# A nanobody against the transcriptional regulator CmtR

The target was CmtR, a bacterial HTH-type transcriptional regulator.

Target sequence: MANQSIPLDRIFQALSDPTRRAVVERLTLGPASVSELARPFSMALPSFSQHLSVLEESGLVVSRKTGRVRTYALETETLAGAQDWLQLQRDKWTRRLDQLDNYLWQMKET

Starting nanobody, numbered sequentially along the chain: QVQLQESGGGLVQAGGSLRLSCAASGHAISNYYVGWFRQAPGKEREFVGAITATEGFTSYADSVKDRFTISRDNAKNTVYLEMNNLKPEDTAVYYCAAIALFFLISHSPSGWDYWGQGTQVTVSS

Predicted structure:
């Protein structure tokens, strides 16, 4: 698993763009064709397809062709690595805030 | 942890409309995808629909498509289920549920982490 993981910086670089985040968000509802994914955006299809290429190269999405239609789906294992890293940071901050609350409580009692 | 509370249930005649609210506390609802489920007497809890967080993309069960609409108001920390053209078979306890951003939206109740207590909707014929 570790030797097949995409580096976090590539994942976050892919997600730094609002269009790519919106595409990933749509794919949490299920697979979609290029035309379905492009519909909310006011950009030419070549430009939109470049965003899909960045997402696919990052490993966040996969595509399959069925007949004439290319369908994209979220690759959940790749995204799980970024989710896990973020959860670890949240846990660290929760611990630090709890320590501060205890400290302020002690100061109040003096 | 986000806490959810449904409201707006009640008795309505067939063909009528009702709007349910799912109010969040403890956390901002903008950090969650929200789903609606319902459970009729003697049946399993079934998926009604869901809404994503930032973009507000929606998905609905076929049985309610074009009659139900999910919307969100992050300023009020609330998600709504607007139900139109209600039928007796829509009678159920309605639940809202939440999961964190970027998790897959599942039609199974087990795919959701946080749940409200439910609100009864009764549609008389």

All structures and binding changes described here were computed, and none was checked by experiment.

## CDR2 and the target helix around E25

The nanobody substitution F57->K ranked far lower than the starting design, which remained the template. In CDR2, F57 had rested against the target's E25, R26 and P40, whereas the lysine variant had no reliable pose. A flexible, charged chain was probably a poor replacement for a broad ring, especially beside an arginine.

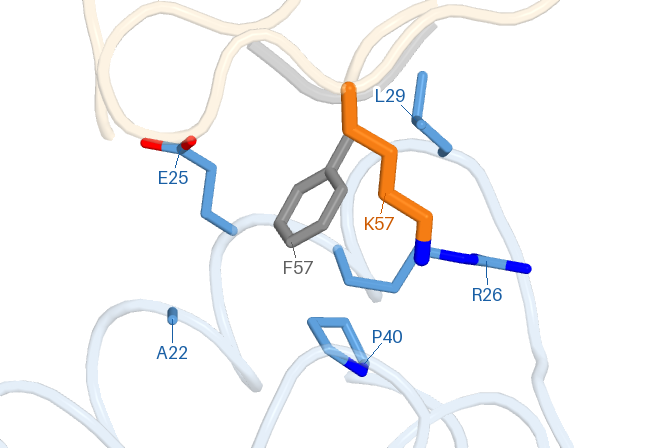
F57->K laid onto the earlier pose near target E25, R26 and P40, with the old side chain gray, the new one orange and target residues blue. These views use one predicted model apiece and draw its polar contacts as dashes; the text goes by what most predictions agree on, which may be fewer bonds.

With T52->S + I105->V, predicted affinity fell sharply. The binder's T52 had hydrogen-bonded to target E25 and touched L29, while I105 in CDR3 met L29 and formed a backbone-to-backbone hydrogen bond with T28. Each substitution removed a methyl group, perhaps loosening the fit around L29, but the model could not place this variant with confidence.

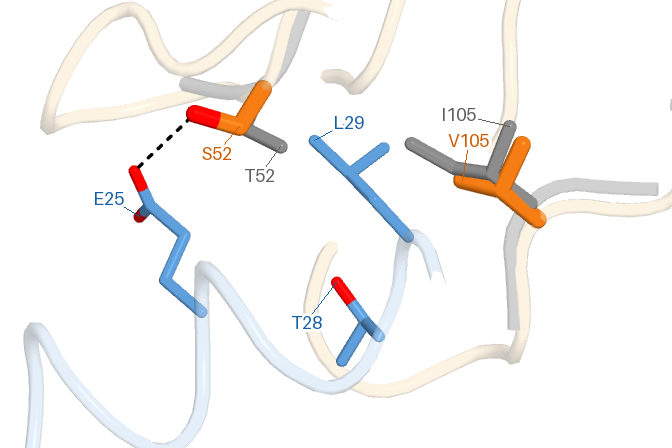
T52->S + I105->V beside target E25, T28 and L29.

## Where CDR2 and CDR3 meet the target

E55->G + F102->L + F103->L came out behind in the prediction. Glycine lost the binder's contacts from position 55 to target A22 and E25, including a backbone hydrogen bond. L102 touched Q83 but gave up the phenylalanine's hydrogen bond to it and its packing on V24 and L79, while L103 settled against L79 and A80. The cost could not be assigned to any one substitution.

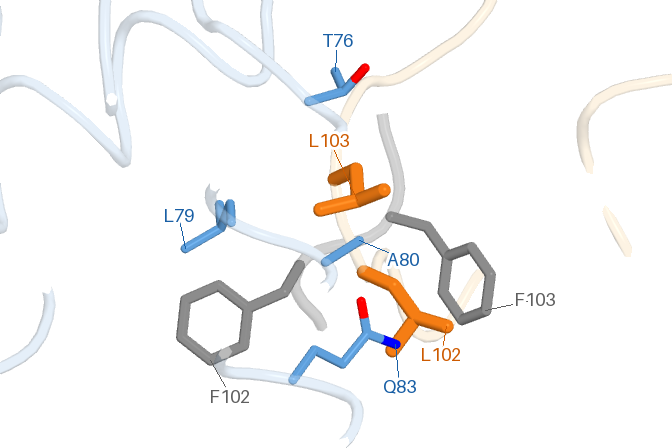
F102->L + F103->L near target L79, A80 and Q83, with the old binder laid onto the new pose.

Computed binding went down steeply for G56->F + F57->N, and no dependable pose emerged. The binder's G56 had only grazed target E25. A bulky residue there may have strained the loop, while the small, polar asparagine probably could not cover R26 and P40 as F57 had.

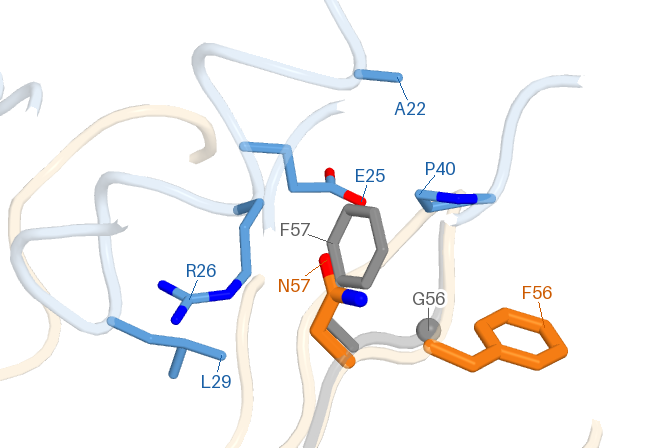
G56->F + F57->N near target E25, R26 and P40.

A53->G + F102->Y ranked lower than the template. Binder position 53 barely reached target E25 either way. Y102 kept the V24 contact and the backbone hydrogen bond to Q83, but traded L79 for E25. Leaving a hydrophobic partner may have hurt, as may the extra flexibility of glycine.

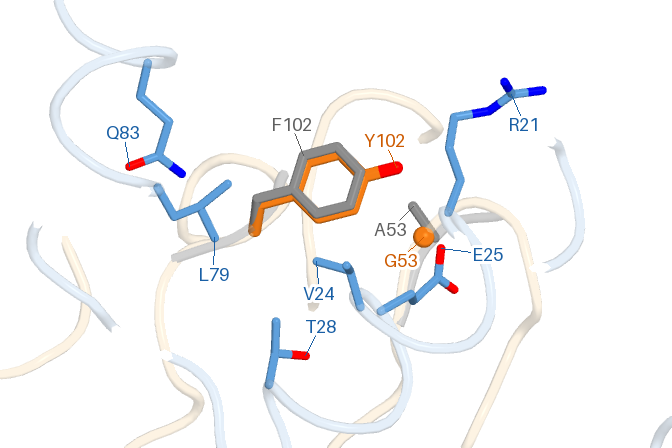
A53->G + F102->Y with target V24, E25, L79 and Q83.

## CDR1 and its CDR2 neighbors

Y33->N left predicted affinity about the same, and the template was kept. The CDR1 tyrosine had lain against target E25 and T28, whereas asparagine only brushed T28. Binder T54 gained a hydrogen bond to E25, so either that compensated or the ring had contributed little.

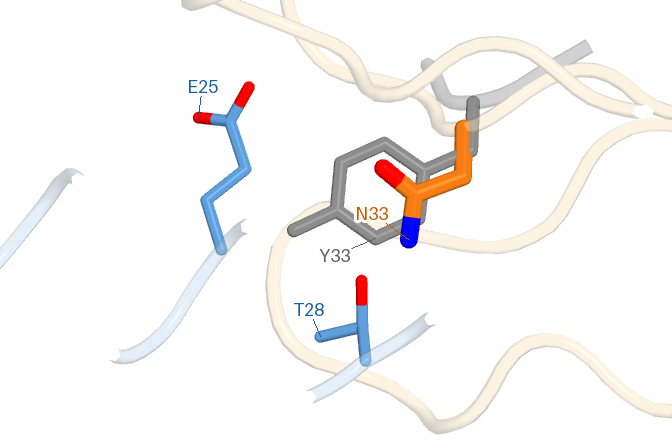
Y33->N beside target E25 and T28.

Y33->R + E55->D + F57->E was predicted to diminish binding greatly, leaving no trustworthy pose. All the replaced binder residues had leaned on target E25. Swapping the ring at 57 for an acid next to that glutamate was a plausible cause, though the other substitutions may have contributed.

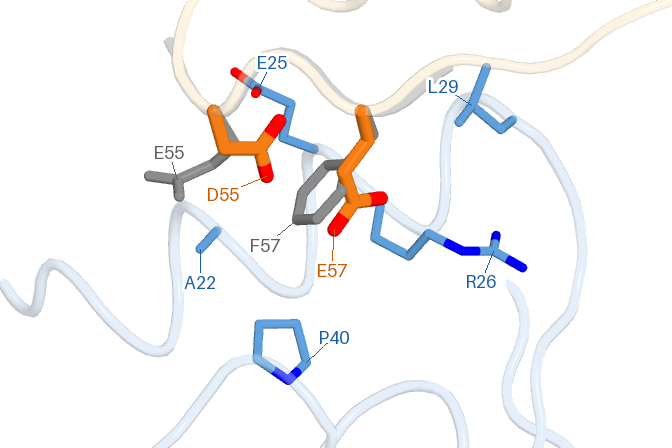
E55->D + F57->E laid onto the earlier pose near target A22, E25 and R26.

F57->D + F102->Q also fell far behind in the prediction. Polar side chains replaced the binder's rings facing target R26 and P40 on one side and V24 and L79 on the other. Losing so much nonpolar surface could explain why no convincing complex was modelled.

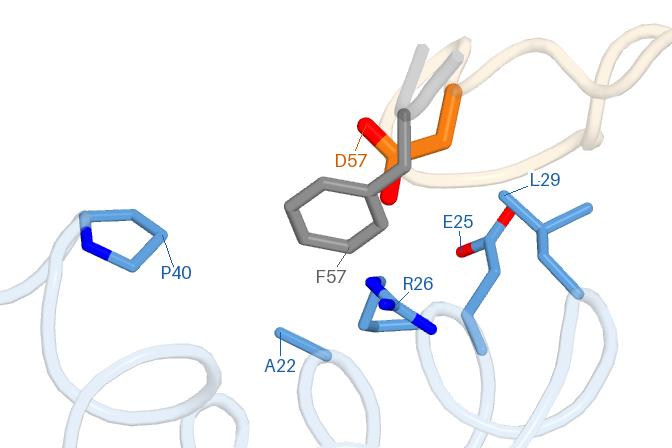
F57->D near target E25, R26 and P40.

T52->K ranked far lower, with an uncertain pose. Lysine might seem a natural partner for target E25, but the binder's compact threonine had already hydrogen-bonded to it while nestling against L29. The longer chain probably did not fit that space.

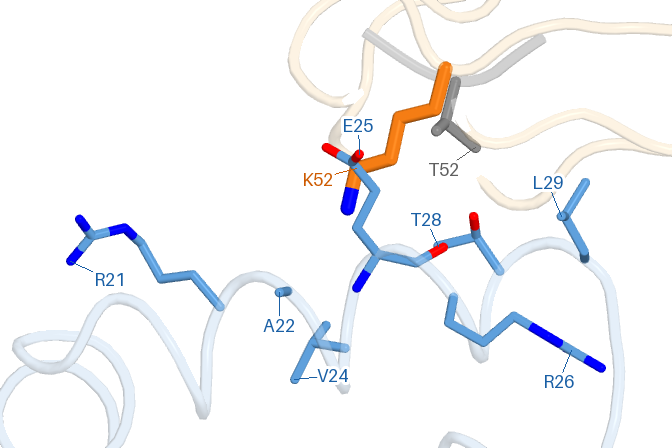
T52->K laid onto the earlier pose among target E25, T28 and L29.

Predicted affinity dropped heavily with T52->S + F57->Y + T58->D, and the pose was again unresolved. Binder T58 had scarcely touched target L29. Serine kept the hydroxyl at 52 and tyrosine kept the ring at 57, so those features were not enough in this combination, although the added aspartate could also have been responsible.

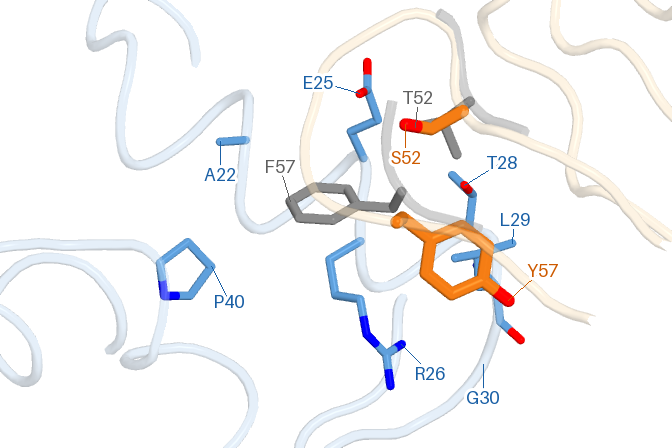
T52->S + F57->Y laid onto the earlier pose near target E25, R26, L29 and P40.

## CDR3 and the surface around L74 and L79

Computed binding went down with L104->F. The binder's leucine had packed against target T28 and T76, and phenylalanine exchanged those contacts for L74 on a strand. The flat ring apparently suited this spot less well than a branched aliphatic chain.

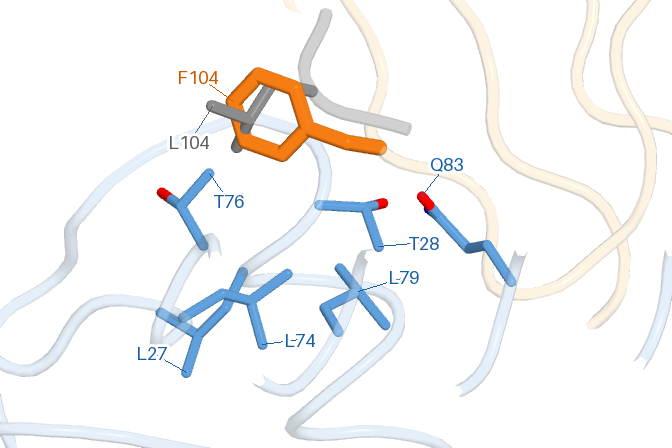
L104->F near target T28, L74 and T76.

A53->V + L104->M came out behind in the prediction. Binder V53 still hardly touched target E25, while M104 kept T28 and T76 and added L74. The contacts did not explain the decline.

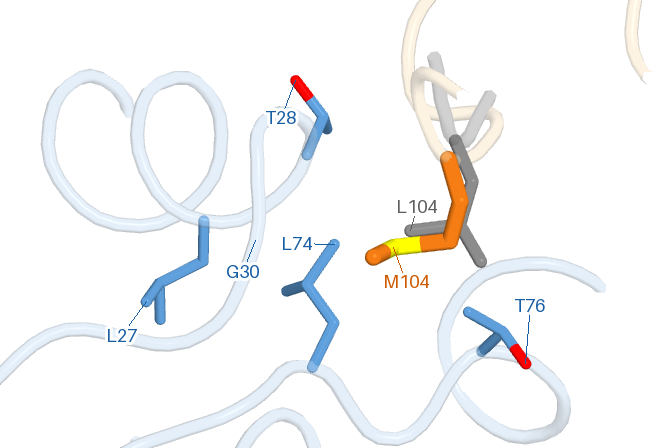
L104->M near target T28, L74 and T76.

F102->L on its own was predicted to boost binding, and it became the template. The leucine only skimmed target T28, giving up V24, L79 and the hydrogen bond to Q83. Elsewhere in the binder, however, F103 moved onto L79, Y33 left E25 and hydrogen-bonded to T28, and T54 gained a hydrogen bond to E25. The smaller residue may have let its neighbors settle better. The earlier setback with F102->L therefore seemed to involve the substitutions accompanying it.

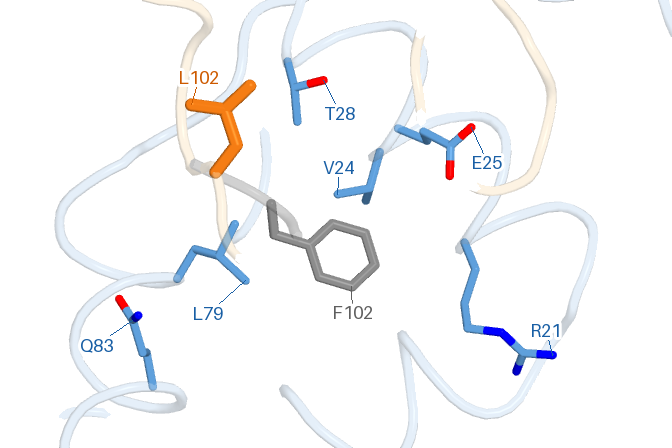
F102->L with target V24, T28, L79 and Q83.

## The two flanks of the interface

Predicted affinity rose with E55->F + F103->L, and both were carried forward. Binder F55 kept the contacts with target A22 and E25, including the backbone hydrogen bond, and also reached R21. The ring removed a negative charge beside E25 and offered a surface for the arginine to lie against, which may have helped. L103 held L79 and A80 but lost Q83. Neither substitution was tested alone.

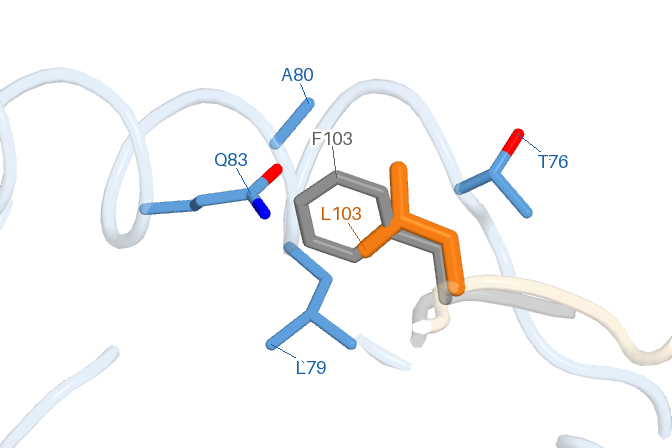
F103->L near target L79, A80 and Q83.

A53->H + T58->W + L104->T ranked far below the new template. The larger binder residues at 53 and 58 remained barely in contact with target E25 and L29. Meanwhile, threonine only grazed T28, L74 and T76, where L104 had been packing. That lost cover was the most visible change and a likely contributor.

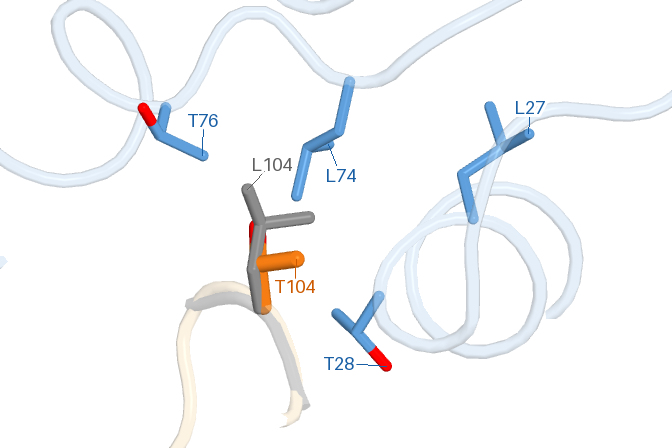
L104->T near target T28, L74 and T76.

L102->W + L103->G + I105->L came out ahead in the prediction and became the template. Binder W102 lay against target L79 and Q83 and hydrogen-bonded to the backbone of L79. G103 gave up its packing on L79 and A80, possibly making room for the indole. L105 preserved the backbone hydrogen bond with T28 and the contact with L29. The gain belonged to the combination, since no variant separated these substitutions.

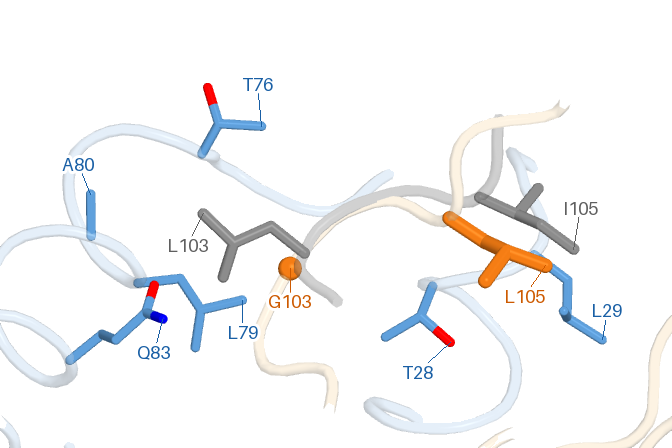
L103->G + I105->L with target T28, L29, L79 and A80.

G56->P + F57->M + L101->I sent computed binding far down, with no credible pose. Binder G56 and L101 had made only glancing contact with target E25 and T28, but F57 had spanned A22, E25, R26 and P40. Methionine may not have reproduced the ring's shape, and proline may have distorted the loop.

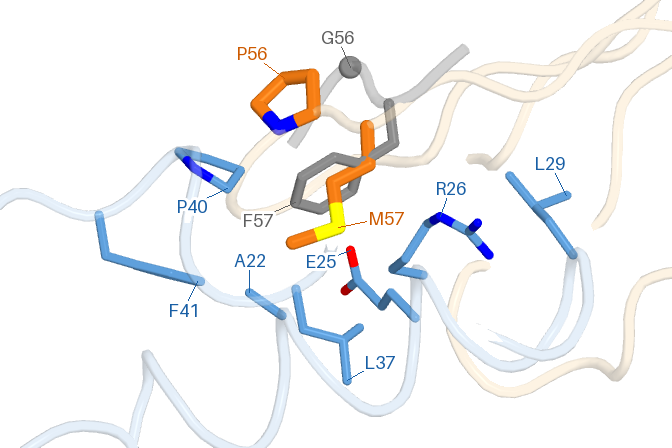
G56->P + F57->M near target A22, E25, R26 and P40.

## What CmtR asks of a binder

The best design overall carried E55->F + F102->W + F103->G + I105->L relative to the start. It ranked far higher in predicted binding, with a confidently modelled interface.

Final nanobody: QVQLQESGGGLVQAGGSLRLSCAASGHAISNYYVGWFRQAPGKEREFVGAITATFGFTSYADSVKDRFTISRDNAKNTVYLEMNNLKPEDTAVYYCAAIALWGLLSHSPSGWDYWGQGTQVTVSS

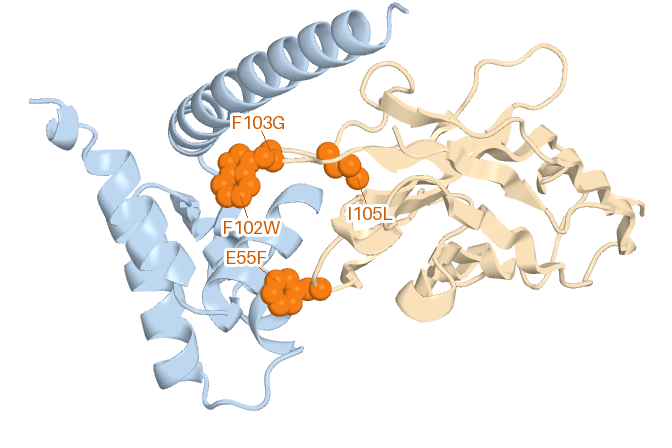
The final complex, with the target pale blue, the binder pale orange and side chains that differ from the start as orange spheres.

The predictions favored surrounding the target's E25 with small hydrogen-bonding residues and nonpolar rings: threonines at binder positions 52 and 54, and phenylalanines at 55 and 57. Every variant that replaced T52 or F57 lost a reliable pose, although only the lysine substitutions were tested alone. Y33 hydrogen-bonded to target T28 in the final model, but had tolerated asparagine in the starting design.

In CDR3, the predictions favored leucine at 104 against target T28, L74 and T76, and leucine or isoleucine at 105, covering L29 while its backbone bonded to T28. Positions 102 and 103 were best treated as a pair, with tryptophan beside glycine covering target L79 and Q83 in the top design.

The models argued against charge at binder positions 52 and 57, and against an aromatic or small polar residue at 104. Variants that altered the lightly contacting positions 53, 56 or 58 also ranked lower, though always with other substitutions present.